Interviewer: What is the target, and where does the binder sit?

Designer: It is an FeS cluster biogenesis domain-containing protein from Weissella. The binder, a nanobody, sits against a patch of helix, strands and loops. All structures here are models, and every effect on binding is predicted from them, not measured.

Interviewer: The target sequence is: MDLEFSDDVMMRIKKHLNADTVVVLDFDDGVGPFSKVGICSLDTAFKLVLTTKAAATPEFDAEIESNLGQVLIKDYSKEQLDQQMTVIQDDNLNLVLKGAGGILDGHMQMIDLQNK

The starting nanobody is: EVQLVESGGGLVQPGGSLRLSCAASGFTISDYAMSWVRQAPGKGLEWIGRIAVLGDTKYNPSLQSLVTISRDNSKNTLYLQMNSLRAEDTATYYCARGSFKSFKRLKYWGQGTTVTVSS

The two are predicted to dock like this:
Amino acid sequence: MDLEFSDDVMMRIKKHLNADTVVVLDFDDGVGPFSKVGICSLDTAFKLVLTTKAAATPEFDAEIESNLGQVLIKDYSKEQLDQQMTVIQDDNLNLVLKGAGGILDGHMQMIDLQNK
Amino acid sequence: EVQLVESGGGLVQPGGSLRLSCAASGFTISDYAMSWVRQAPGKGLEWIGRIAVLGDTKYNPSLQSLVTISRDNSKNTLYLQMNSLRAEDTATYYCARGSFKSFKRLKYWGQGTTVTVSS
């Protein structure tokens, strides 16, 4: 299972990185510290969360490989993901998570929870 | 202007080791995933591996026991350590900016450095 961030998205993420950063792709299902609300539409299901090693909780028990590095997930959320995925930026600067069959999240938010 | 310049190739005996270097200019090497690829004489391109922005490495499974990718961000330089070299490792070795899937459309890769494995 691979995730590729486009160059534009990578530059956006890079602004927030430091040595303690942990990157999470959070399925927004109400489980865990970063998932707060059930979704209102079919195209908003995930959040890209920048957090710290101390704040990462045990429910993020799996990882996917990316051109950024390791990205943590809740293992059961693999059922909502594809083997090959990309994150791109649309014309309105929204993050779009794409899989092999099309868009998985058309308005994915990036949230920095690192106190920076 | 983005440039990548490979060096460190040469003649090496079977079982030997070699470290290749890739000097980058025009961009910061730690801002991008960086890859090594090779092309044996008369063959297509073969992906060796990549180092991700955060430093994680991924290798071609057929080569993973023989190679190590690293970088020195203070020198803006990418490295490929190769061990236990065999005649079939004779190739031109290239560094490139990007992941495996993007290297087929890459505009940023070097001229290559040639490694010959022969007794």
């Amino acid at each position: 299972m691979d995730l590729e961030f486009s160059d534009d998205v990578m530059m956006r993420i890079k602004k927030h990185l430091n040595a303690d950063t942990v990157v999470v792709l959070d399925f927004d299902d109400g489980v865990g510290p970063f998932s707060k609300v059930g979704i209102c539409s079919l195209d908003t299901a995930f959040k890209l969360v920048l957090t710290t090693k101390a704040a990462a909780t045990p429910e993020f028990d799996a990882e996917i490989e990316s051109n950024l590095g390791q990205v943590l997930i809740k293992d059961y959320s693999k059922e909502q993901l594809d083997q090959q995925m990309t994150v791109i930026q649309d014309d309105n600067l929204n993050l779009v998570l794409k899989g092999a069959g099309g868009i998985l999240d058309g308005h994915m938010q990036m949230i920095d929870l690192q106190n920076k | 202007e983005v440039q990548l310049v490979e060096s460190g190739g040469g003649l090496v005996q079977p079982g030997g080791s070699l470290r290749l270097s890739c000097a980058a200019s025009g961009f910061t090497i730690s801002d991008y995933a960086m890859s090594w690829v090779r092309q044996a004489p008369g063959k297509g391109l073969e992906w060796i591996g990549r180092i991700a922005v955060l430093g994680d490495t991924k290798y071609n499974p057929s080569l993973q026991s023989l190679v190590t990718i690293s970088r020195d961000n203070s020198k803006n330089t990418l490295y490929l350590q190769m061990n236990s070299l065999r005649a079939e490792d004779t190739a031109t070795y290239y560094c490139a900016r990007g992941s495996f899937k993007s290297f087929k459309r890459l505009k940023y890769w070097g001229q290559g450095t040639t490694v010959t494995v022969s007794s």

Numbering is sequential along each chain, not by an antibody scheme, and every swap is in the binder. The first step is Arg97Gly in CDR3, where the arginine has no lasting target contact. What happens?

Designer: Predicted affinity is about the same, so the starting design remains the reference, our best so far. Glycine makes no contact either, while binder Phe100 settles against target Asp2 and binder Lys107 forms a salt bridge with target Asp7, for no net gain.

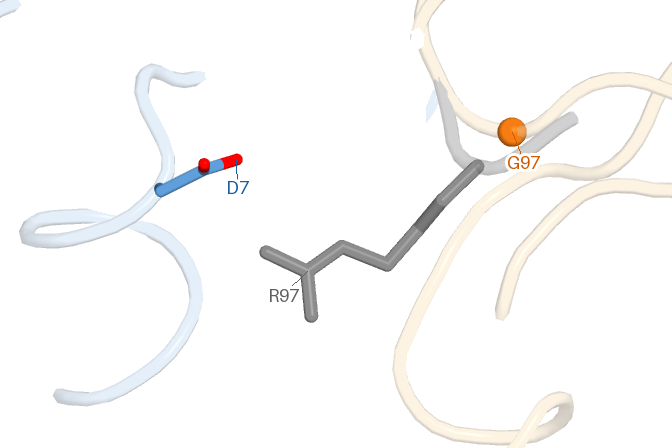
Arg97Gly near target Asp7, with the old side chain gray, the new one orange and target residues blue. Each close-up shows one of several predicted models, with close polar atoms joined by dashes; the discussion ignores those that don't recur across predictions.

Interviewer: In CDR2, Val53 rests on target Met10 and Leu68 and shares a backbone hydrogen bond with target Asn67. What about Val53Trp?

Designer: Computed binding goes down, and the binder can't be placed reliably. The indole may be too bulky for the space valine fills.

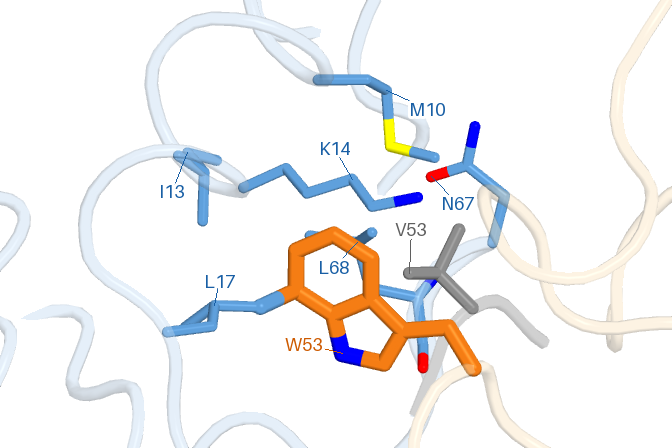
Val53Trp among target Met10, Ile13, Lys14, Leu17, Asn67 and Leu68.

Interviewer: And Arg50Lys with Leu54Phe, both in CDR2? Arg50 hydrogen-bonds to the backbone of target Ser66. Leu54 lies against target Leu17 and Leu68, bonding backbone to backbone with the latter.

Designer: The pair is computed to be unfavorable, with no trustworthy pose. Lysine may fall short of its partner, or the ring may fit poorly, but their effects can't be separated.

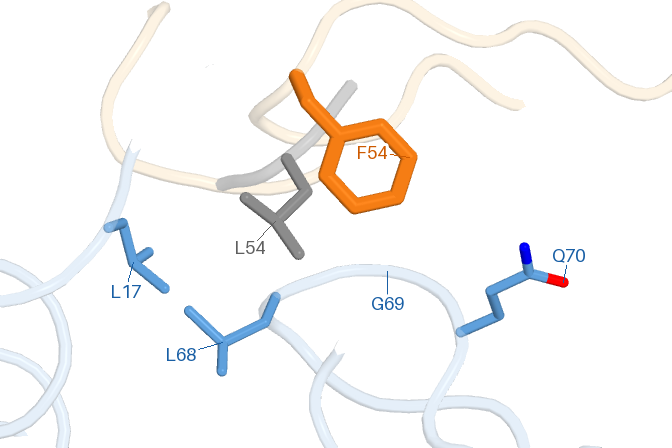
Leu54Phe beside target Leu17, Leu68, Gly69 and Gln70.

Interviewer: Ser102 in CDR3 has no regular partner on the target. What does Ser102Asn do?

Designer: Computed binding is essentially unchanged. Asparagine finds no partner either, probably why trading these neutral polar groups matters little.

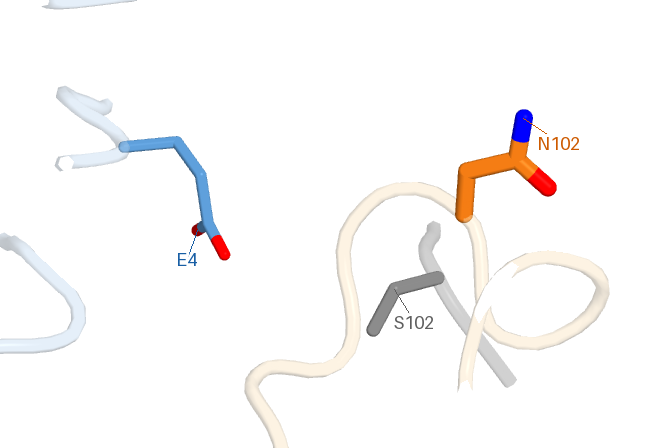
Ser102Asn with target Glu4.

Interviewer: Asp56 in CDR2 sits against target Gly69 and Gln70, hydrogen-bonding to the latter's backbone. How does Asp56Glu fare?

Designer: Predicted affinity holds level, so the swap isn't kept. Glutamate retains the hydrogen bond but comes near the like charge of target Glu63, while binder Arg105 gains a salt bridge to target Glu4. Those effects may cancel.

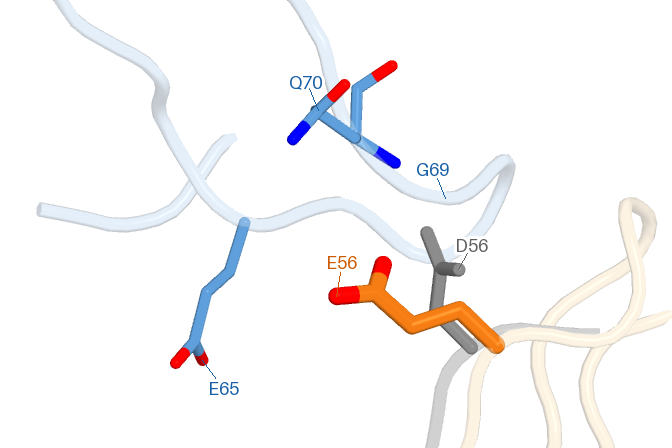
Asp56Glu near target Glu65, Gly69 and Gln70.

Interviewer: What of Ser99Pro in CDR3, where serine hydrogen-bonds to target Glu4?

Designer: This is expected to be a weaker binder, and its placement is uncertain. Proline removes the hydroxyl and restricts the backbone, which could distort the loop.

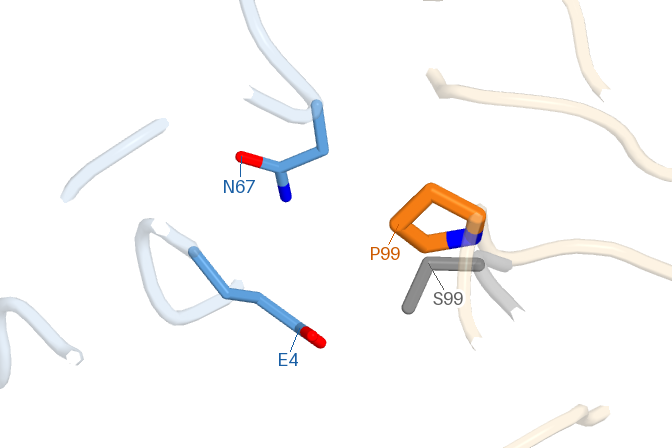
Ser99Pro laid onto the earlier design's pose, with target Glu4 and Asn67.

Interviewer: Back to binder Leu54, against target Leu17 and Leu68. What does Leu54Glu give?

Designer: Predicted affinity is lower, and no dependable pose emerges. A carboxylate likely suits two oily leucines poorly. Together with the phenylalanine pair, this hints that both hydrophobicity and shape matter here.

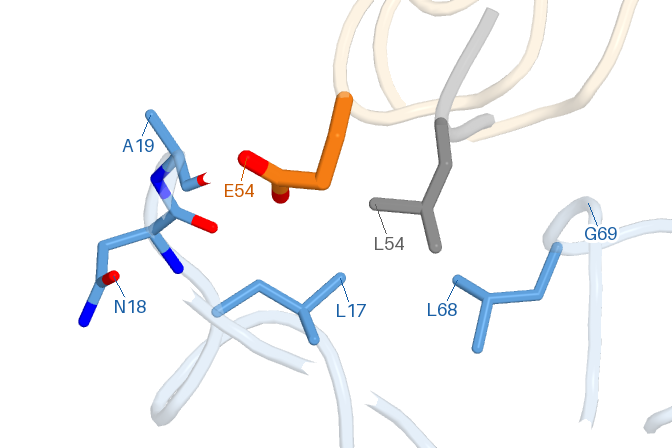
Leu54Glu with target Leu17, Asn18, Ala19, Leu68 and Gly69.

Interviewer: And Ser102Ala, at that unpartnered CDR3 serine?

Designer: It is computed to be neutral. Alanine also makes no lasting contact, so the hydroxyl seems dispensable. The reference is still the starting design.

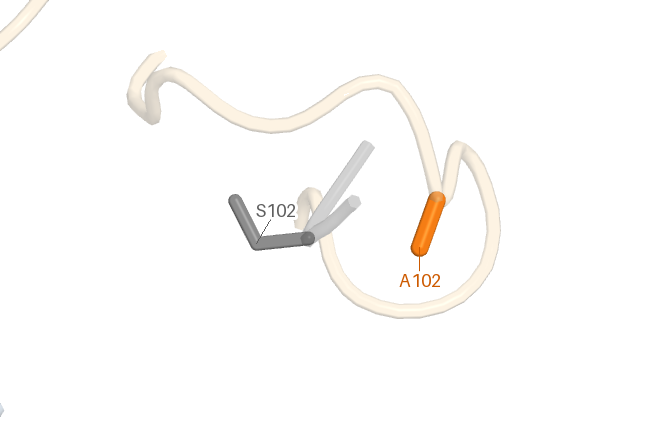
Ser102Ala, with the old binder laid onto the new pose and no target residue close enough to draw.

Interviewer: Lys101 in CDR3 leans on target Gln84. What follows from Lys101Gly?

Designer: Computed binding goes up, and this becomes the reference. The contact with target Gln84 disappears, but binder Arg97 gains a salt bridge to target Asp7. Replacing the lysine may let the loop settle differently.

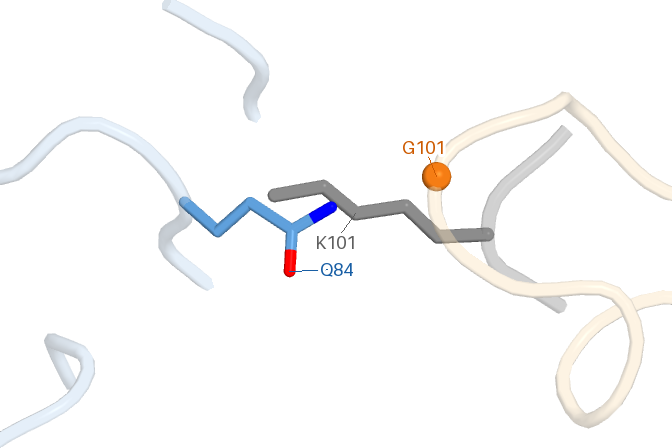
Lys101Gly near target Gln84, with the old binder laid onto the new pose.

Interviewer: How about Phe103Leu, at a CDR3 ring with no consistent target contact?

Designer: Predicted affinity hardly moves, and phenylalanine stays. Leucine doesn't engage the target either, suggesting this position contributes little directly.

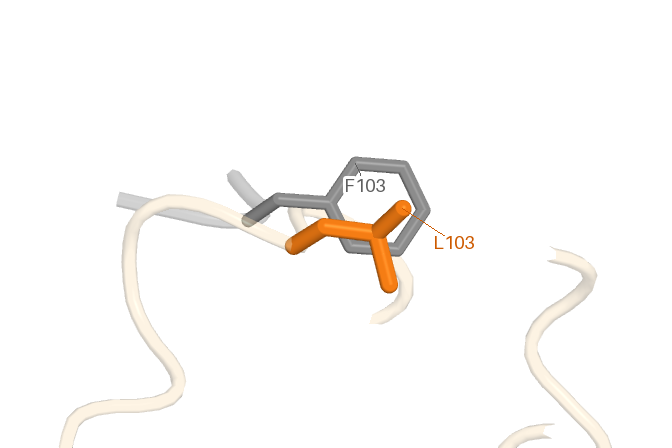
Phe103Leu, with no target residue near enough to show.

Interviewer: The next step pairs Ala52Leu in CDR2 with Lys107Arg in CDR3. Ala52 grazes the target from Ser66 through Gly69, and Lys107 just reaches target Asp7. What comes out?

Designer: Predicted affinity is much lower, without a reliable pose, and both are dropped. Leucine crowding the target loop is plausible, since lysine to arginine keeps the charge, but neither swap is tested alone.

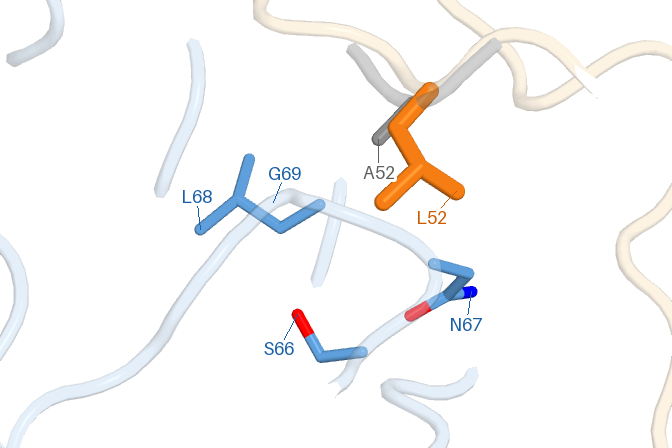
Ala52Leu facing target Ser66, Asn67, Leu68 and Gly69.

Interviewer: Binder Ser102 still has no steady partner. What does Ser102Asp do?

Designer: This is expected to be a much stronger binder, and it becomes the reference, carrying Gly101 along. Aspartate itself makes no lasting contact, but binder Phe100 now lies against target Asp2, Glu4 and Glu65. Because asparagine and alanine change little here, the negative charge may be what counts, perhaps organizing a CDR3 rich in lysine and arginine. That is tentative, as those swaps are made with Lys101 still present.

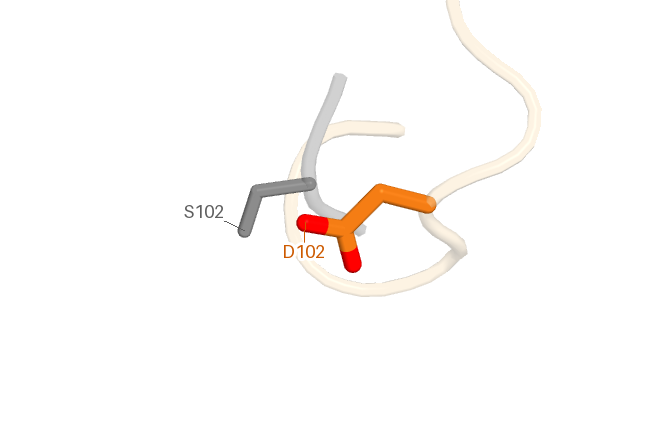
Ser102Asp, with no target residue within drawing range.

Interviewer: What about Ser99Gly with Gly101Arg in CDR3? In this reference, Ser99 rests on target Asn67, and Gly101 has no stable contact.

Designer: The pair is computed to be favorable, and both join the reference. Gly99 only brushes target Glu65, Arg101 finds no steady partner, and binder Phe100 extends its contacts to target Asn67. Losing the serine may make room for the ring, but neither swap can take the credit alone. Position 101 evidently can accommodate a long, positive side chain in this setting.

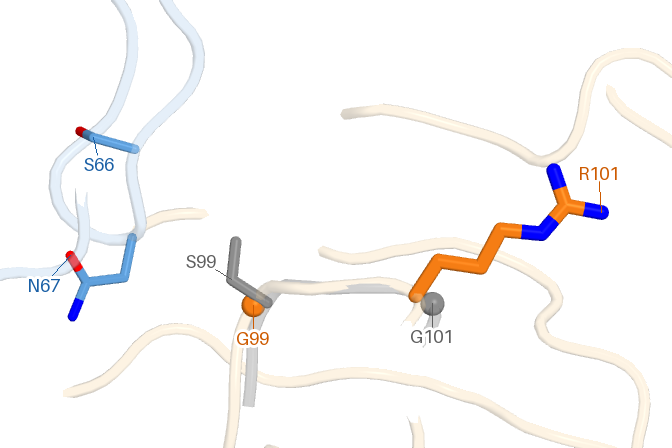
Ser99Gly and Gly101Arg with target Ser66 and Asn67.

Interviewer: And Ala52Gly, at the CDR2 alanine that lightly touches target Ser66 through Gly69?

Designer: Computed binding goes down. Glycine skims only target Leu68 and Gly69. Binder Val53 loses its contact with target Met10 and its backbone bond to target Asn67, and binder Leu54 loses its backbone bond to target Leu68. In CDR1, binder Tyr32 gains a hydrogen bond to target Asp7 and touches target Met10, while binder Ala33 gains a backbone bond to target Asn67. That apparently doesn't compensate. Alanine may hold CDR2 in shape while being small enough to fit.

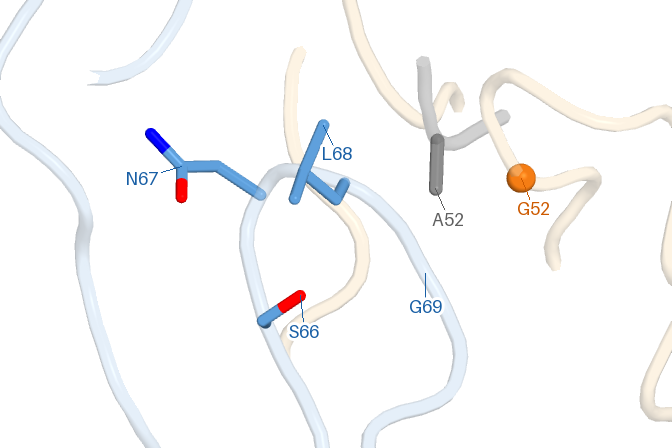
Ala52Gly beside target Ser66, Asn67, Leu68 and Gly69.

Interviewer: Ala33 in CDR1 nestles against target Asn67. How does Ala33Ser compare?

Designer: Predicted affinity is lower, so alanine stays. Serine touches the same residue, and the contacts don't explain the drop. Partly burying a hydroxyl could carry a cost.

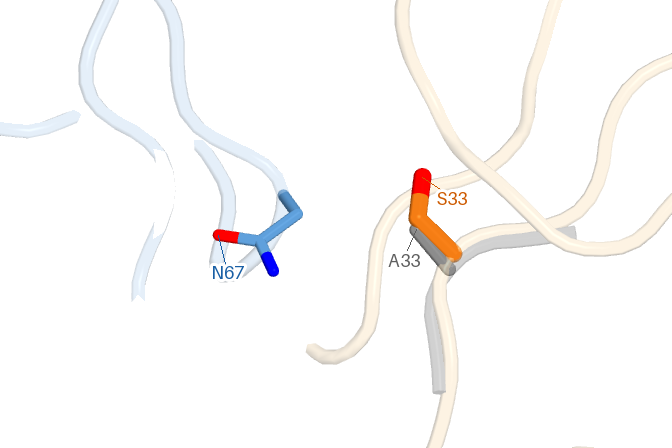
Ala33Ser against target Asn67.

Interviewer: What about Arg50Asn in CDR2 with Phe100Val in CDR3? Arg50 now only grazes target Glu65 and Ser66, while Phe100 spans target Asp2, Glu4, Glu65, Ser66 and Asn67.

Designer: This is expected to be a far weaker binder. Asn50 has no lasting contact, and Val100 keeps only target Asp2. Valine probably can't cover the surface a flat ring does, though losing a positive charge near target Glu65 may contribute too.

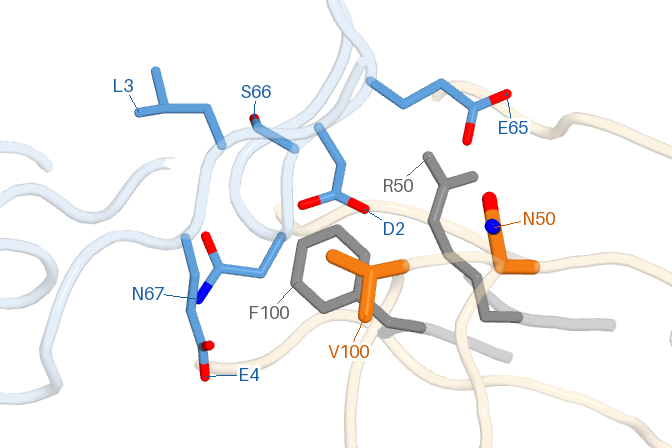
Phe100Val and Arg50Asn with target Asp2, Leu3, Glu4, Glu65, Ser66 and Asn67.

Interviewer: Which design is best overall?

Designer: The one with Ser99Gly, Lys101Arg by way of glycine, and Ser102Asp. Its predicted affinity is far higher than the start's, with moderate confidence in the modelled interface.

Its sequence is: EVQLVESGGGLVQPGGSLRLSCAASGFTISDYAMSWVRQAPGKGLEWIGRIAVLGDTKYNPSLQSLVTISRDNSKNTLYLQMNSLRAEDTATYYCARGGFRDFKRLKYWGQGTTVTVSS

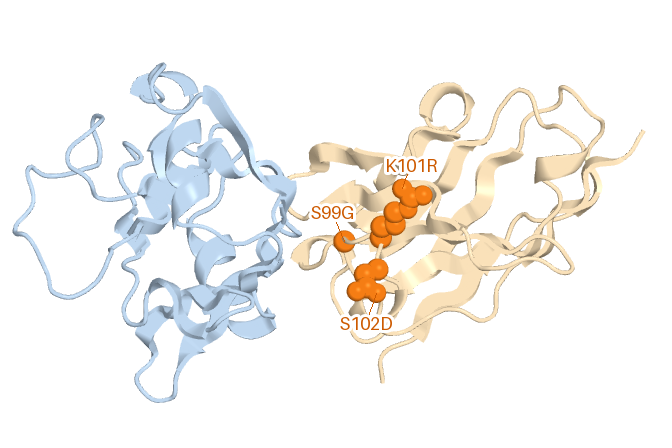
The whole final complex, with the target pale blue, the binder pale orange and side chains that differ from the start as orange spheres.

Interviewer: So what does this target want from a binder?

Designer: The predictions favor moderately sized aliphatic side chains at binder positions 53 and 54, covering target Met10, Leu17 and Leu68 while their backbones bond to target Asn67 and Leu68. They favor alanine at binder positions 33 and 52.

In CDR3, they favor a loop that lays Phe100 across target Asp2, Glu4 and Glu65 through Asn67. Binder Asp102 and the pair of Gly99 and Arg101 seem to help indirectly, so residues with little target contact deserve attention too. Salt bridges complete the modelled interface: binder Asp31 to target Lys14, binder Arg97 to target Asp7, and binder Arg105 to target Asp2 and Glu4, though none is shown to be essential.

In the binder, the predictions disfavor tryptophan at 53, glutamate at 54, proline at 99, glycine at 52 and serine at 33. Leucine at 52, phenylalanine at 54, valine at 100 and replacing Arg50 also look risky, but that evidence comes only from paired swaps.